The target is a reverse transcriptase-like protein from a Nitrospirota bacterium, possibly a single domain of it.

Target sequence: MSKNLLIYASGWENRAGKAIVKIRIKDEDNLRLLRYINETIDAKDRMEAEYEAFIHGLFNAYTLQAERVRFIFDNKEVVDLFNSKRIKNKLLKPMQDQVKKLIMGFKEVKVEYLEPIQEEVALAG

Starting nanobody binder, numbered sequentially along the chain: QVQLVESGGGLVQAGGSLRLSCAASGSTSSIIIMGWYRQAPGKQRELVAAILRSGLIYYADSVKGRFTLSRDNAKNTVYLQMNSLKPEDTAVYYCNVFADGWYWGQGTQVTVSS

A model of the two together, with the target as the first chain:
Amino acid sequence: MSKNLLIYASGWENRAGKAIVKIRIKDEDNLRLLRYINETIDAKDRMEAEYEAFIHGLFNAYTLQAERVRFIFDNKEVVDLFNSKRIKNKLLKPMQDQVKKLIMGFKEVKVEYLEPIQEEVALAG
Amino acid sequence: QVQLVESGGGLVQAGGSLRLSCAASGSTSSIIIMGWYRQAPGKQRELVAAILRSGLIYYADSVKGRFTLSRDNAKNTVYLQMNSLKPEDTAVYYCNVFADGWYWGQGTQVTVSS
Repeated sequence: MSKNLLIYASGWENRAGKAIVKIRIKDEDNLRLLRYINETIDAKDRMEAEYEAFIHGLFNAYTLQAERVRFIFDNKEVVDLFNSKRIKNKLLKPMQDQVKKLIMGFKEVKVEYLEPIQEEVALAG
Repeated sequence: QVQLVESGGGLVQAGGSLRLSCAASGSTSSIIIMGWYRQAPGKQRELVAAILRSGLIYYADSVKGRFTLSRDNAKNTVYLQMNSLKPEDTAVYYCNVFADGWYWGQGTQVTVSS
């Protein structure tokens, strides 16, 4: 059976020059959690961490044989950058190129921003 | 284009170990993902383990703790160390690479007898 996935993704730098990549992958129809990734990586800034989350999420969607993927980010810049297709800078360009190649493996990839209102029931991130 | 050569399969008793290798050649600088799939008779091909260019690794739940994926960048080769093998690990194991598209090896048979 083909799958439509809902993926919450965030990358967050911390004090040690490291970043945390958190990804929750859900079945879009019933919202059942299919995978949870929480990994610490080396990253220069938040945008690099966000793109690592993006790439890891796309890879996991592929391994789940997804046809359509909806990404939800808590960072508007990632969403705007993806939708505009502009190159951020020379350092981020390789990751942007990797995302471009990976999305070709799906029928559809949508990227949306989740605007936190109260943060009482926040996306982990 | 990318060409893939798998090796290291064979027959082993339950509880045993095997190490699979997959060497990539050709346009290897474009590789983003390297990994292993397996397919048992009458079953769908399933992902076993994969490594992204960044070094992030995925393992299927059925093999976590028993299989270890590693990469030698100088040789453009990935290795799958398979420990504590079970009869249900019996399958053809395929090397798989994503670059400008998906590339597949011809497969290597792993048979685990009880």

All structures and binding outcomes here are computational predictions, and none has been measured.

## Step 1

Q: What does Ala50→Met in the binder's CDR2 do?

A: It ranks far lower and is dropped. Ala50 rests against the target's helical Phe59, whereas the methionine variant cannot be placed reliably on the target. There is probably too little room here for a long side chain.

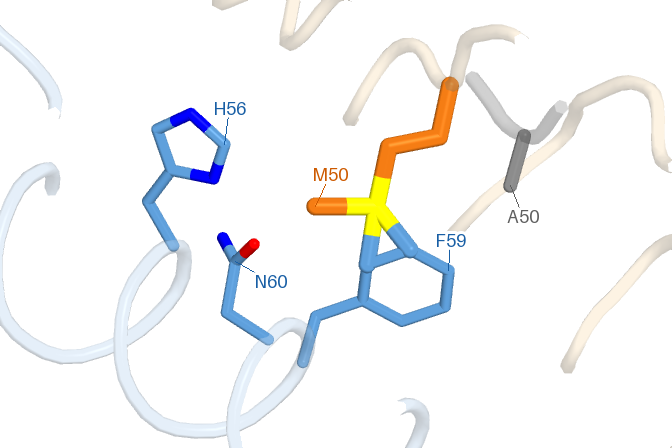
Ala50→Met near the target's His56, Phe59 and Asn60, with the old side chain gray, the new one orange and target residues blue. Dashes in these pictures mark polar contacts in a single prediction; the text follows the consensus of the predictions, so the two can differ.

## Step 2

Q: How does Phe98→Leu in CDR3 fare?

A: It is predicted to strengthen binding and is kept. Phenylalanine lies against the target's Lys101 and Leu102, while leucine retains only Leu102. The binder shifts: its Ile33 gains the target's Tyr62 and Leu102, its Leu47 gains Tyr62, and its Tyr58 leaves the target's Arg35. A smaller hydrophobic side chain may let these neighbours settle closer.

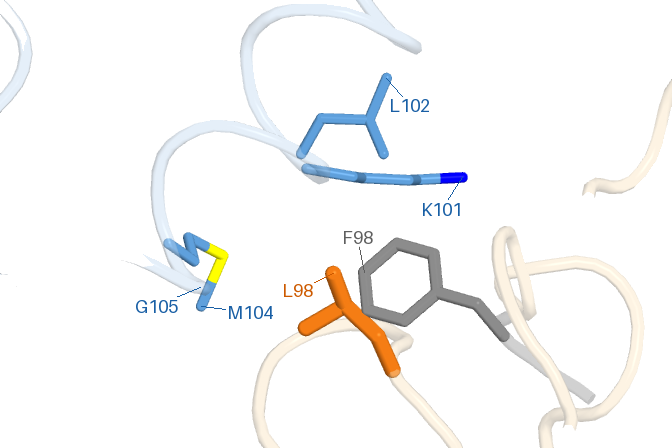
Phe98→Leu beside the target's Lys101, Leu102, Met104 and Gly105.

## Step 3

Q: What follows from Leu52→Pro in CDR2?

A: The variant ranks far below the best design so far, so leucine stays. Leu52 spans the target's Phe59 and Leu102, but proline reaches only Phe59. The binder's Leu47 and Leu56 also lose contact with the target's Tyr62 and Phe59, respectively. Proline's short, rigid ring probably covers less of this hydrophobic patch and may distort the loop.

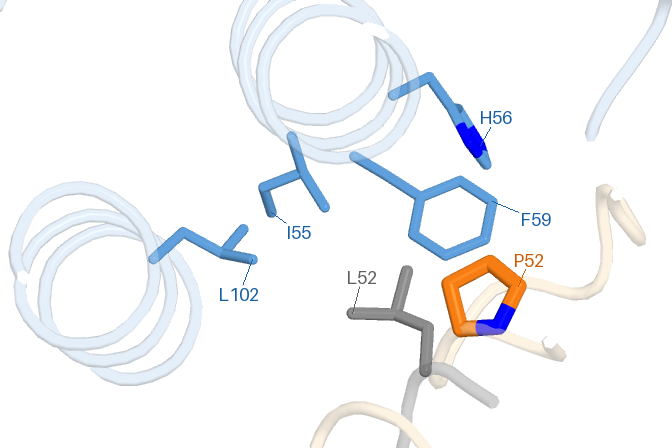
Leu52→Pro with the target's Ile55, His56, Phe59 and Leu102.

## Step 4

Q: What happens with Leu98→Asp in CDR3?

A: Predicted binding weakens sharply, and the substitution is rejected. Leucine sits against the target's Leu102, but with aspartate no dependable binding arrangement emerges. Burying a carboxylate on a nonpolar surface is likely costly, even with the target's Lys101 nearby.

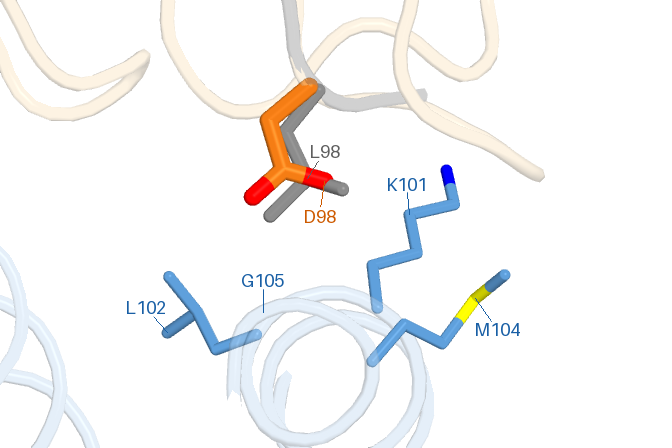
Leu98→Asp laid onto the earlier design's pose, near the target's Lys101, Leu102, Met104 and Gly105.

## Step 5

Q: How do Ser30→Asp in CDR1, Leu52→Lys in CDR2 and Gly101→Met in CDR3 fare together?

A: They rank much lower, and none is kept. Beforehand, Ser30 makes a backbone hydrogen bond to the target's Lys101, Leu52 contacts its Phe59 and Leu102, and Gly101 grazes its Met104. The variant's position on the target is uncertain. Lysine's charge on a hydrophobic patch is a plausible cause, but the three effects cannot be separated.

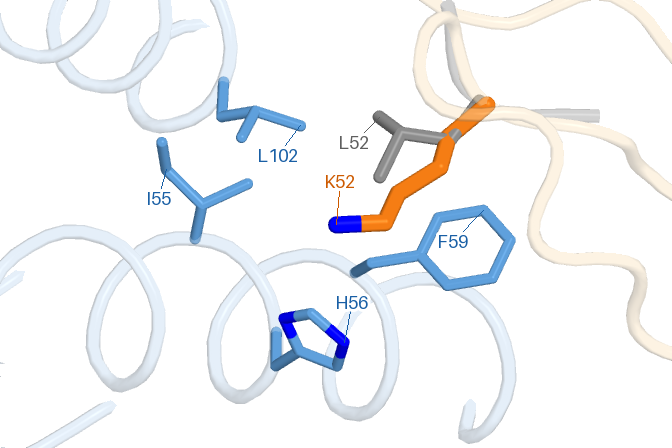
Leu52→Lys with the target's Ile55, His56, Phe59 and Leu102.

## Step 6

Q: What is the effect of Ile57→Thr in CDR2?

A: This ranks higher and becomes the best design so far. Both side chains only brush the target's Phe59, so the contacts do not explain the gain. A small polar residue may simply suit a position at the interface's edge.

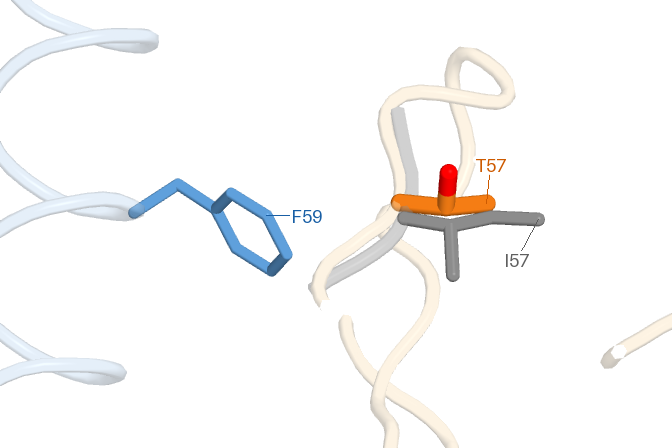
Ile57→Thr near the target's Phe59.

## Step 7

Q: What comes of combining Ser30→Tyr and Ile33→Met in CDR1 with Leu56→Glu in CDR2?

A: The set is predicted to weaken binding greatly and is discarded. Position 30 just skims the target's Lys101 either way. Met33 keeps isoleucine's contacts with the target's Phe59 and Tyr62 but loses Leu102, as does the binder's Leu52. Glu56 still meets the target's His56, but gives up Phe59 and approaches the negatively charged Glu39. Repulsion and poorer hydrophobic coverage could both contribute.

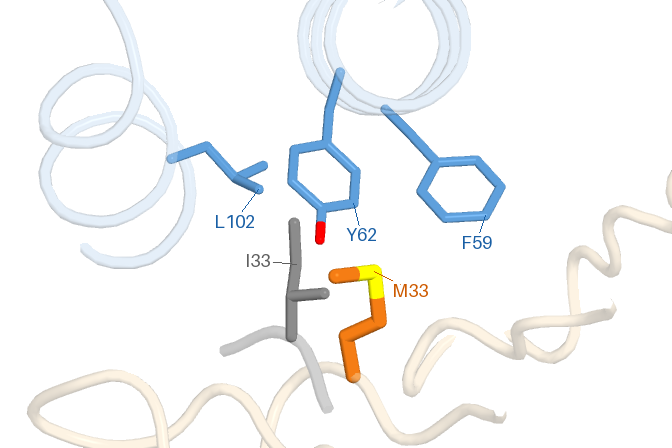
Ile33→Met with the target's Phe59, Tyr62 and Leu102.

## Step 8

Q: How does the binder fare with Ile32→Tyr in CDR1, plus Arg53→Gln and Leu56→Phe in CDR2?

A: Predicted binding strengthens, and all three are carried forward. Tyr32 keeps isoleucine's contacts with the target's Gln98 and Lys101, though not Leu102. Arg53 sits near the similarly charged Lys101, whereas neutral Gln53 hydrogen-bonds to Gln98. Phe56 retains the target's His56 and trades Phe59 for Glu39, on a strand.

The binder shifts, and its framework Arg45 gains a backbone hydrogen bond to the target's loop residue Gln65, while its Tyr37 loses one to Tyr62. Relieved repulsion and broader aromatic surfaces may both help, but no single substitution can take the credit.

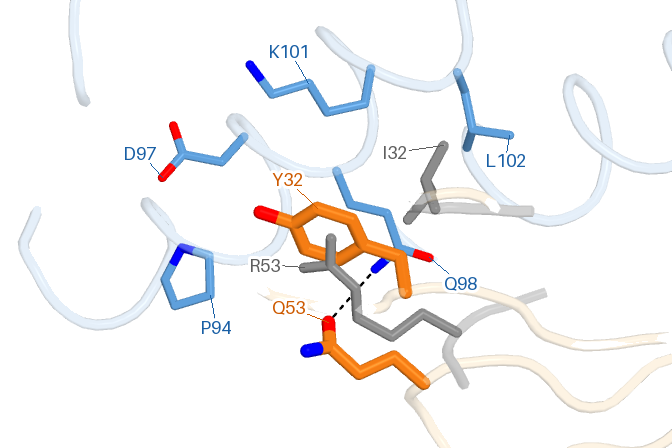
Ile32→Tyr and Arg53→Gln near the target's Pro94, Asp97, Gln98, Lys101 and Leu102.

## Step 9

Q: What do Tyr58→Ile in CDR2, with Ala99→Asp and Trp102→Val in CDR3, do?

A: The ranking is essentially unchanged, so the best design so far stands. Ile58 still contacts the target's Phe59 and Asn60, but lacks tyrosine's hydrogen bonds to His56 and Asn60. Position 99 remains peripheral. Val102 keeps the target's Tyr62 and exchanges Phe59 and Leu102 for Gly105. As the binder shifts, its Tyr32 replaces Gln53 in hydrogen-bonding to the target's Gln98, so gains may offset losses.

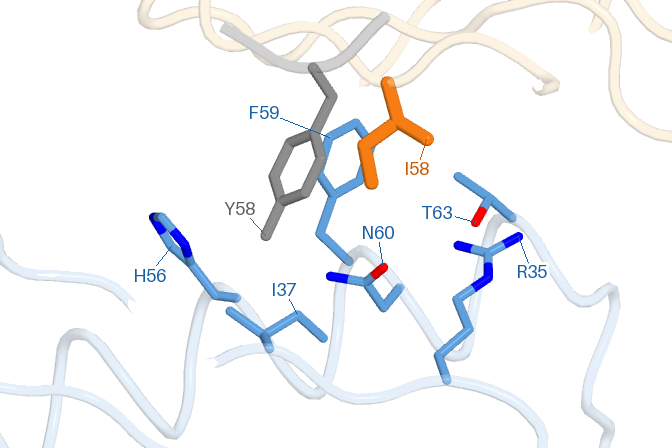
Tyr58→Ile among the target's Arg35, His56, Phe59, Asn60 and Thr63.

## Step 10

Q: What is the result of Ser54→Thr and Phe56→Ser in CDR2, with Gly101→Ala in CDR3?

A: The combination ranks far lower and is set aside. Phe56 lies against the target's Glu39 and His56, whereas serine only grazes His56 and Phe59. Positions 54 and 101 make little contact before or after. The binder's Arg45 and Gln53 also lose their hydrogen bonds to the target. Removing the aromatic ring is a likely cause, though it is not tested alone.

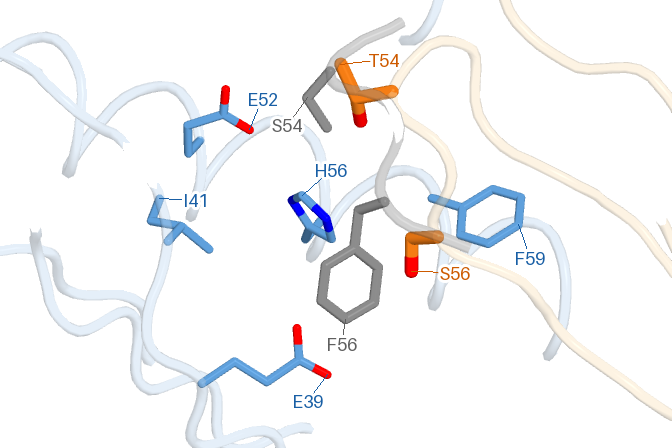
Phe56→Ser and Ser54→Thr near the target's Glu39, Ile41, Glu52, His56 and Phe59.

## Step 11

Q: How does Tyr58→Arg in CDR2 compare?

A: It is predicted to weaken binding substantially, so tyrosine stays. Tyr58 hydrogen-bonds to the target's His56 and Asn60 and lies against Phe59. Arginine keeps Phe59 and reaches Thr63, but loses those bonds and approaches the target's Arg35 as the binder shifts. Since the step 9 variant tolerates losing the same bonds, repulsion between the arginines is a plausible factor.

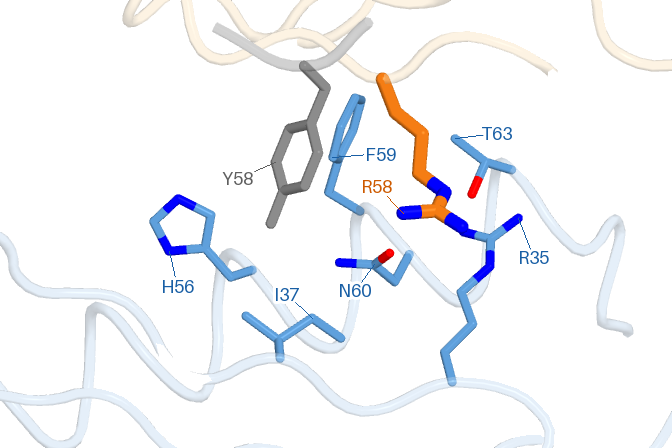
Tyr58→Arg among the target's Arg35, His56, Phe59, Asn60 and Thr63.

## Step 12

Q: What happens when Leu52→Val and Tyr58→Asn in CDR2 accompany Trp102→Tyr in CDR3?

A: The ranking falls steeply, and all three are dropped. Val52 keeps the target's Phe59 but loses His56. Asn58 also loses His56, although it hydrogen-bonds to Asn60 and Thr63. Tyr102 retains the target's Tyr62 and swaps Phe59 and Leu102 for Gly105. The binder shifts, and together the smaller side chains may cover too little nonpolar surface.

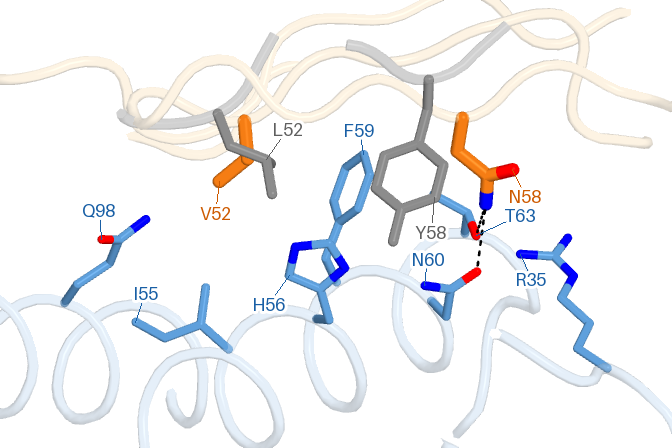
Tyr58→Asn and Leu52→Val near the target's Ile55, His56, Phe59, Asn60 and Thr63.

## Step 13

Q: What does Leu52→Tyr in CDR2 do?

A: It ranks lower and is not kept. Leucine contacts the target's His56 and Phe59, while tyrosine meets Ile55, Phe59 and Leu102 and hydrogen-bonds to Gln98. However, the binder moves, separating its Arg45, Leu47 and Phe56 from the target's Gln65, Phe59 and Glu39, respectively. The bulkier ring seems to gain local contacts at the expense of the wider fit.

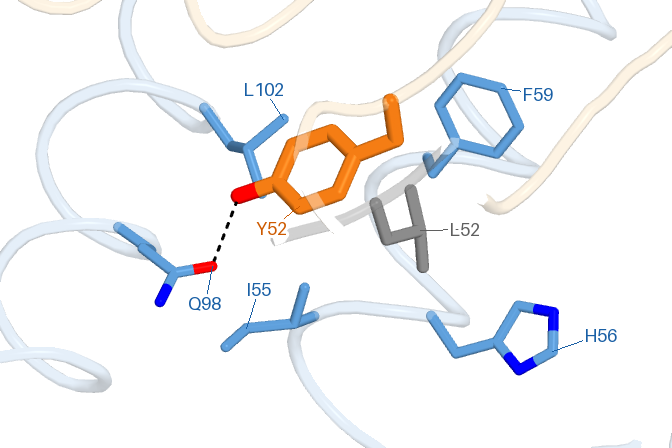
Leu52→Tyr with the target's Ile55, His56, Phe59, Gln98 and Leu102.

## Step 14

Q: How does Leu98→Asn in CDR3 fare?

A: Much weaker binding is predicted, and leucine remains. In the best design so far, Leu98 rests on the target's Lys101 and Leu102. Asparagine instead meets Tyr62 and Gly105 as the binder shifts. Together with the aspartate result, this suggests that the position needs a nonpolar side chain, since even an uncharged polar one fares poorly.

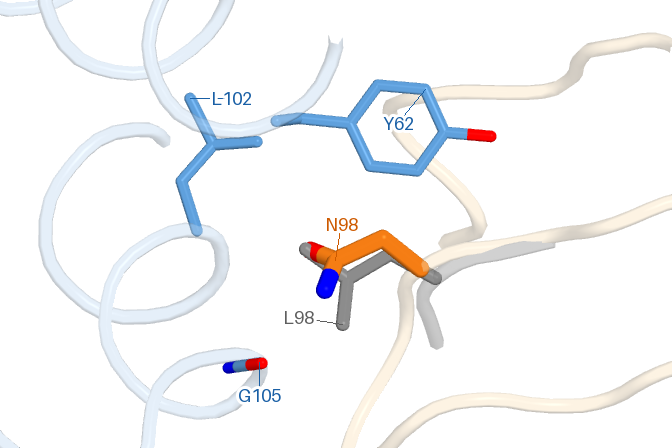
Leu98→Asn near the target's Tyr62, Leu102 and Gly105, with the old binder laid onto the new pose.

## Step 15

Q: What is the outcome of Tyr32→Leu in CDR1?

A: The variant ranks far lower and is rejected. Leucine keeps tyrosine's contacts with the target's Gln98 and Lys101 and adds Leu102, so local contacts do not explain the drop. Farther away, the binder's Tyr58 loses the target's His56, and its Arg45 loses the bond to Gln65. The tyrosine ring may help hold the whole interface in register.

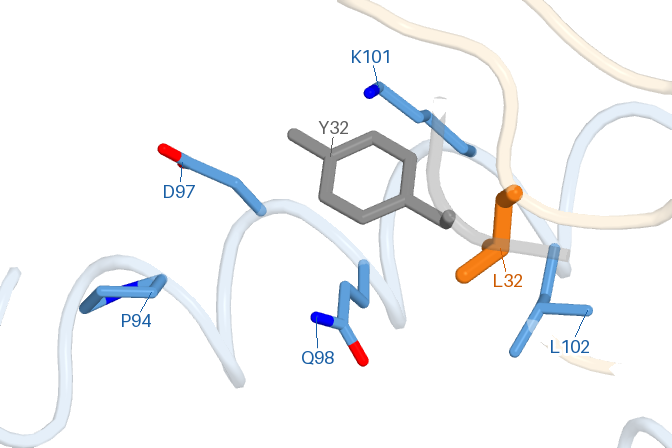
Tyr32→Leu near the target's Pro94, Asp97, Gln98, Lys101 and Leu102.

## Step 16

Q: What follows from Ser54→Asn in CDR2?

A: Predicted binding weakens markedly, so serine stays. Ser54 just brushes the target's Glu52, while asparagine hydrogen-bonds to His56. Meanwhile, the binder's Tyr58 loses its own bond to His56, and its Gln53 and Arg45 lose theirs to Gln98 and Gln65. The new bond may compete with a more favorable network.

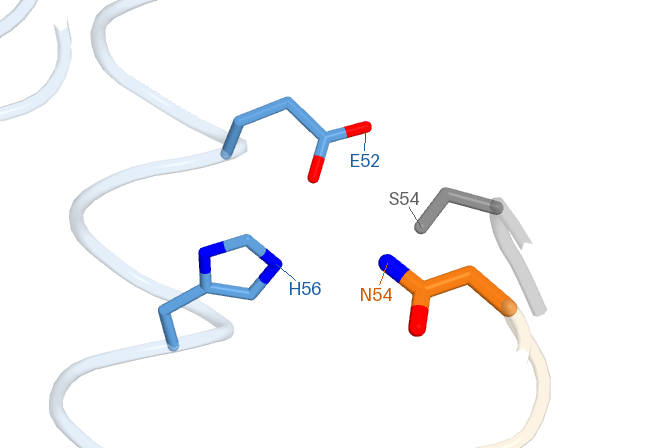
Ser54→Asn beside the target's Glu52 and His56.

## What this target wants

The best design overall comes from step 8 and carries Ile32→Tyr, Arg53→Gln, Leu56→Phe, Ile57→Thr and Phe98→Leu. It ranks far above the start, and its interface is predicted with confidence.

Final sequence: QVQLVESGGGLVQAGGSLRLSCAASGSTSSIYIMGWYRQAPGKQRELVAAILQSGFTYYADSVKGRFTLSRDNAKNTVYLQMNSLKPEDTAVYYCNVLADGWYWGQGTQVTVSS

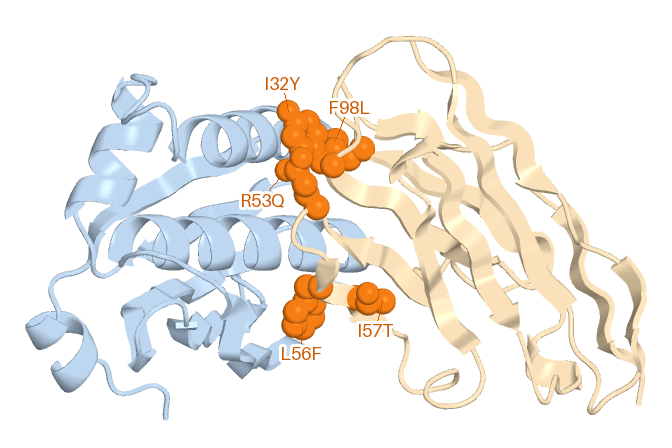
The whole final complex, with the target pale blue, the binder pale orange and side chains that differ from the start as orange spheres.

The predictions favor well-fitted hydrophobic coverage of the target's helical Phe59, Tyr62 and Leu102. The binder's Ile33, Tyr37, Leu47, Ala50, Leu52, Leu98 and Trp102 supply it, with a small residue preferred at 50 and leucine at 52 and 98.

Around this core, the favored binder has Tyr32 against the target's Gln98 and Lys101, Phe56 against Glu39 and His56, and Tyr58 bonded to His56 and Asn60. Its Gln53, Asn96 and Arg45 add hydrogen bonds to the target's Gln98, Tyr62 and Gln65, respectively. Small polar residues suit binder positions 54 and 57, while Tyr58 and Trp102 appear replaceable in at least one combination.

The predictions argue against extra bulk at binder positions 50 and 52, proline at 52, polar side chains at 98, and like charges near the target's Arg35, Glu39 or Lys101. They also disfavor gaining a local contact at the cost of the surrounding fit.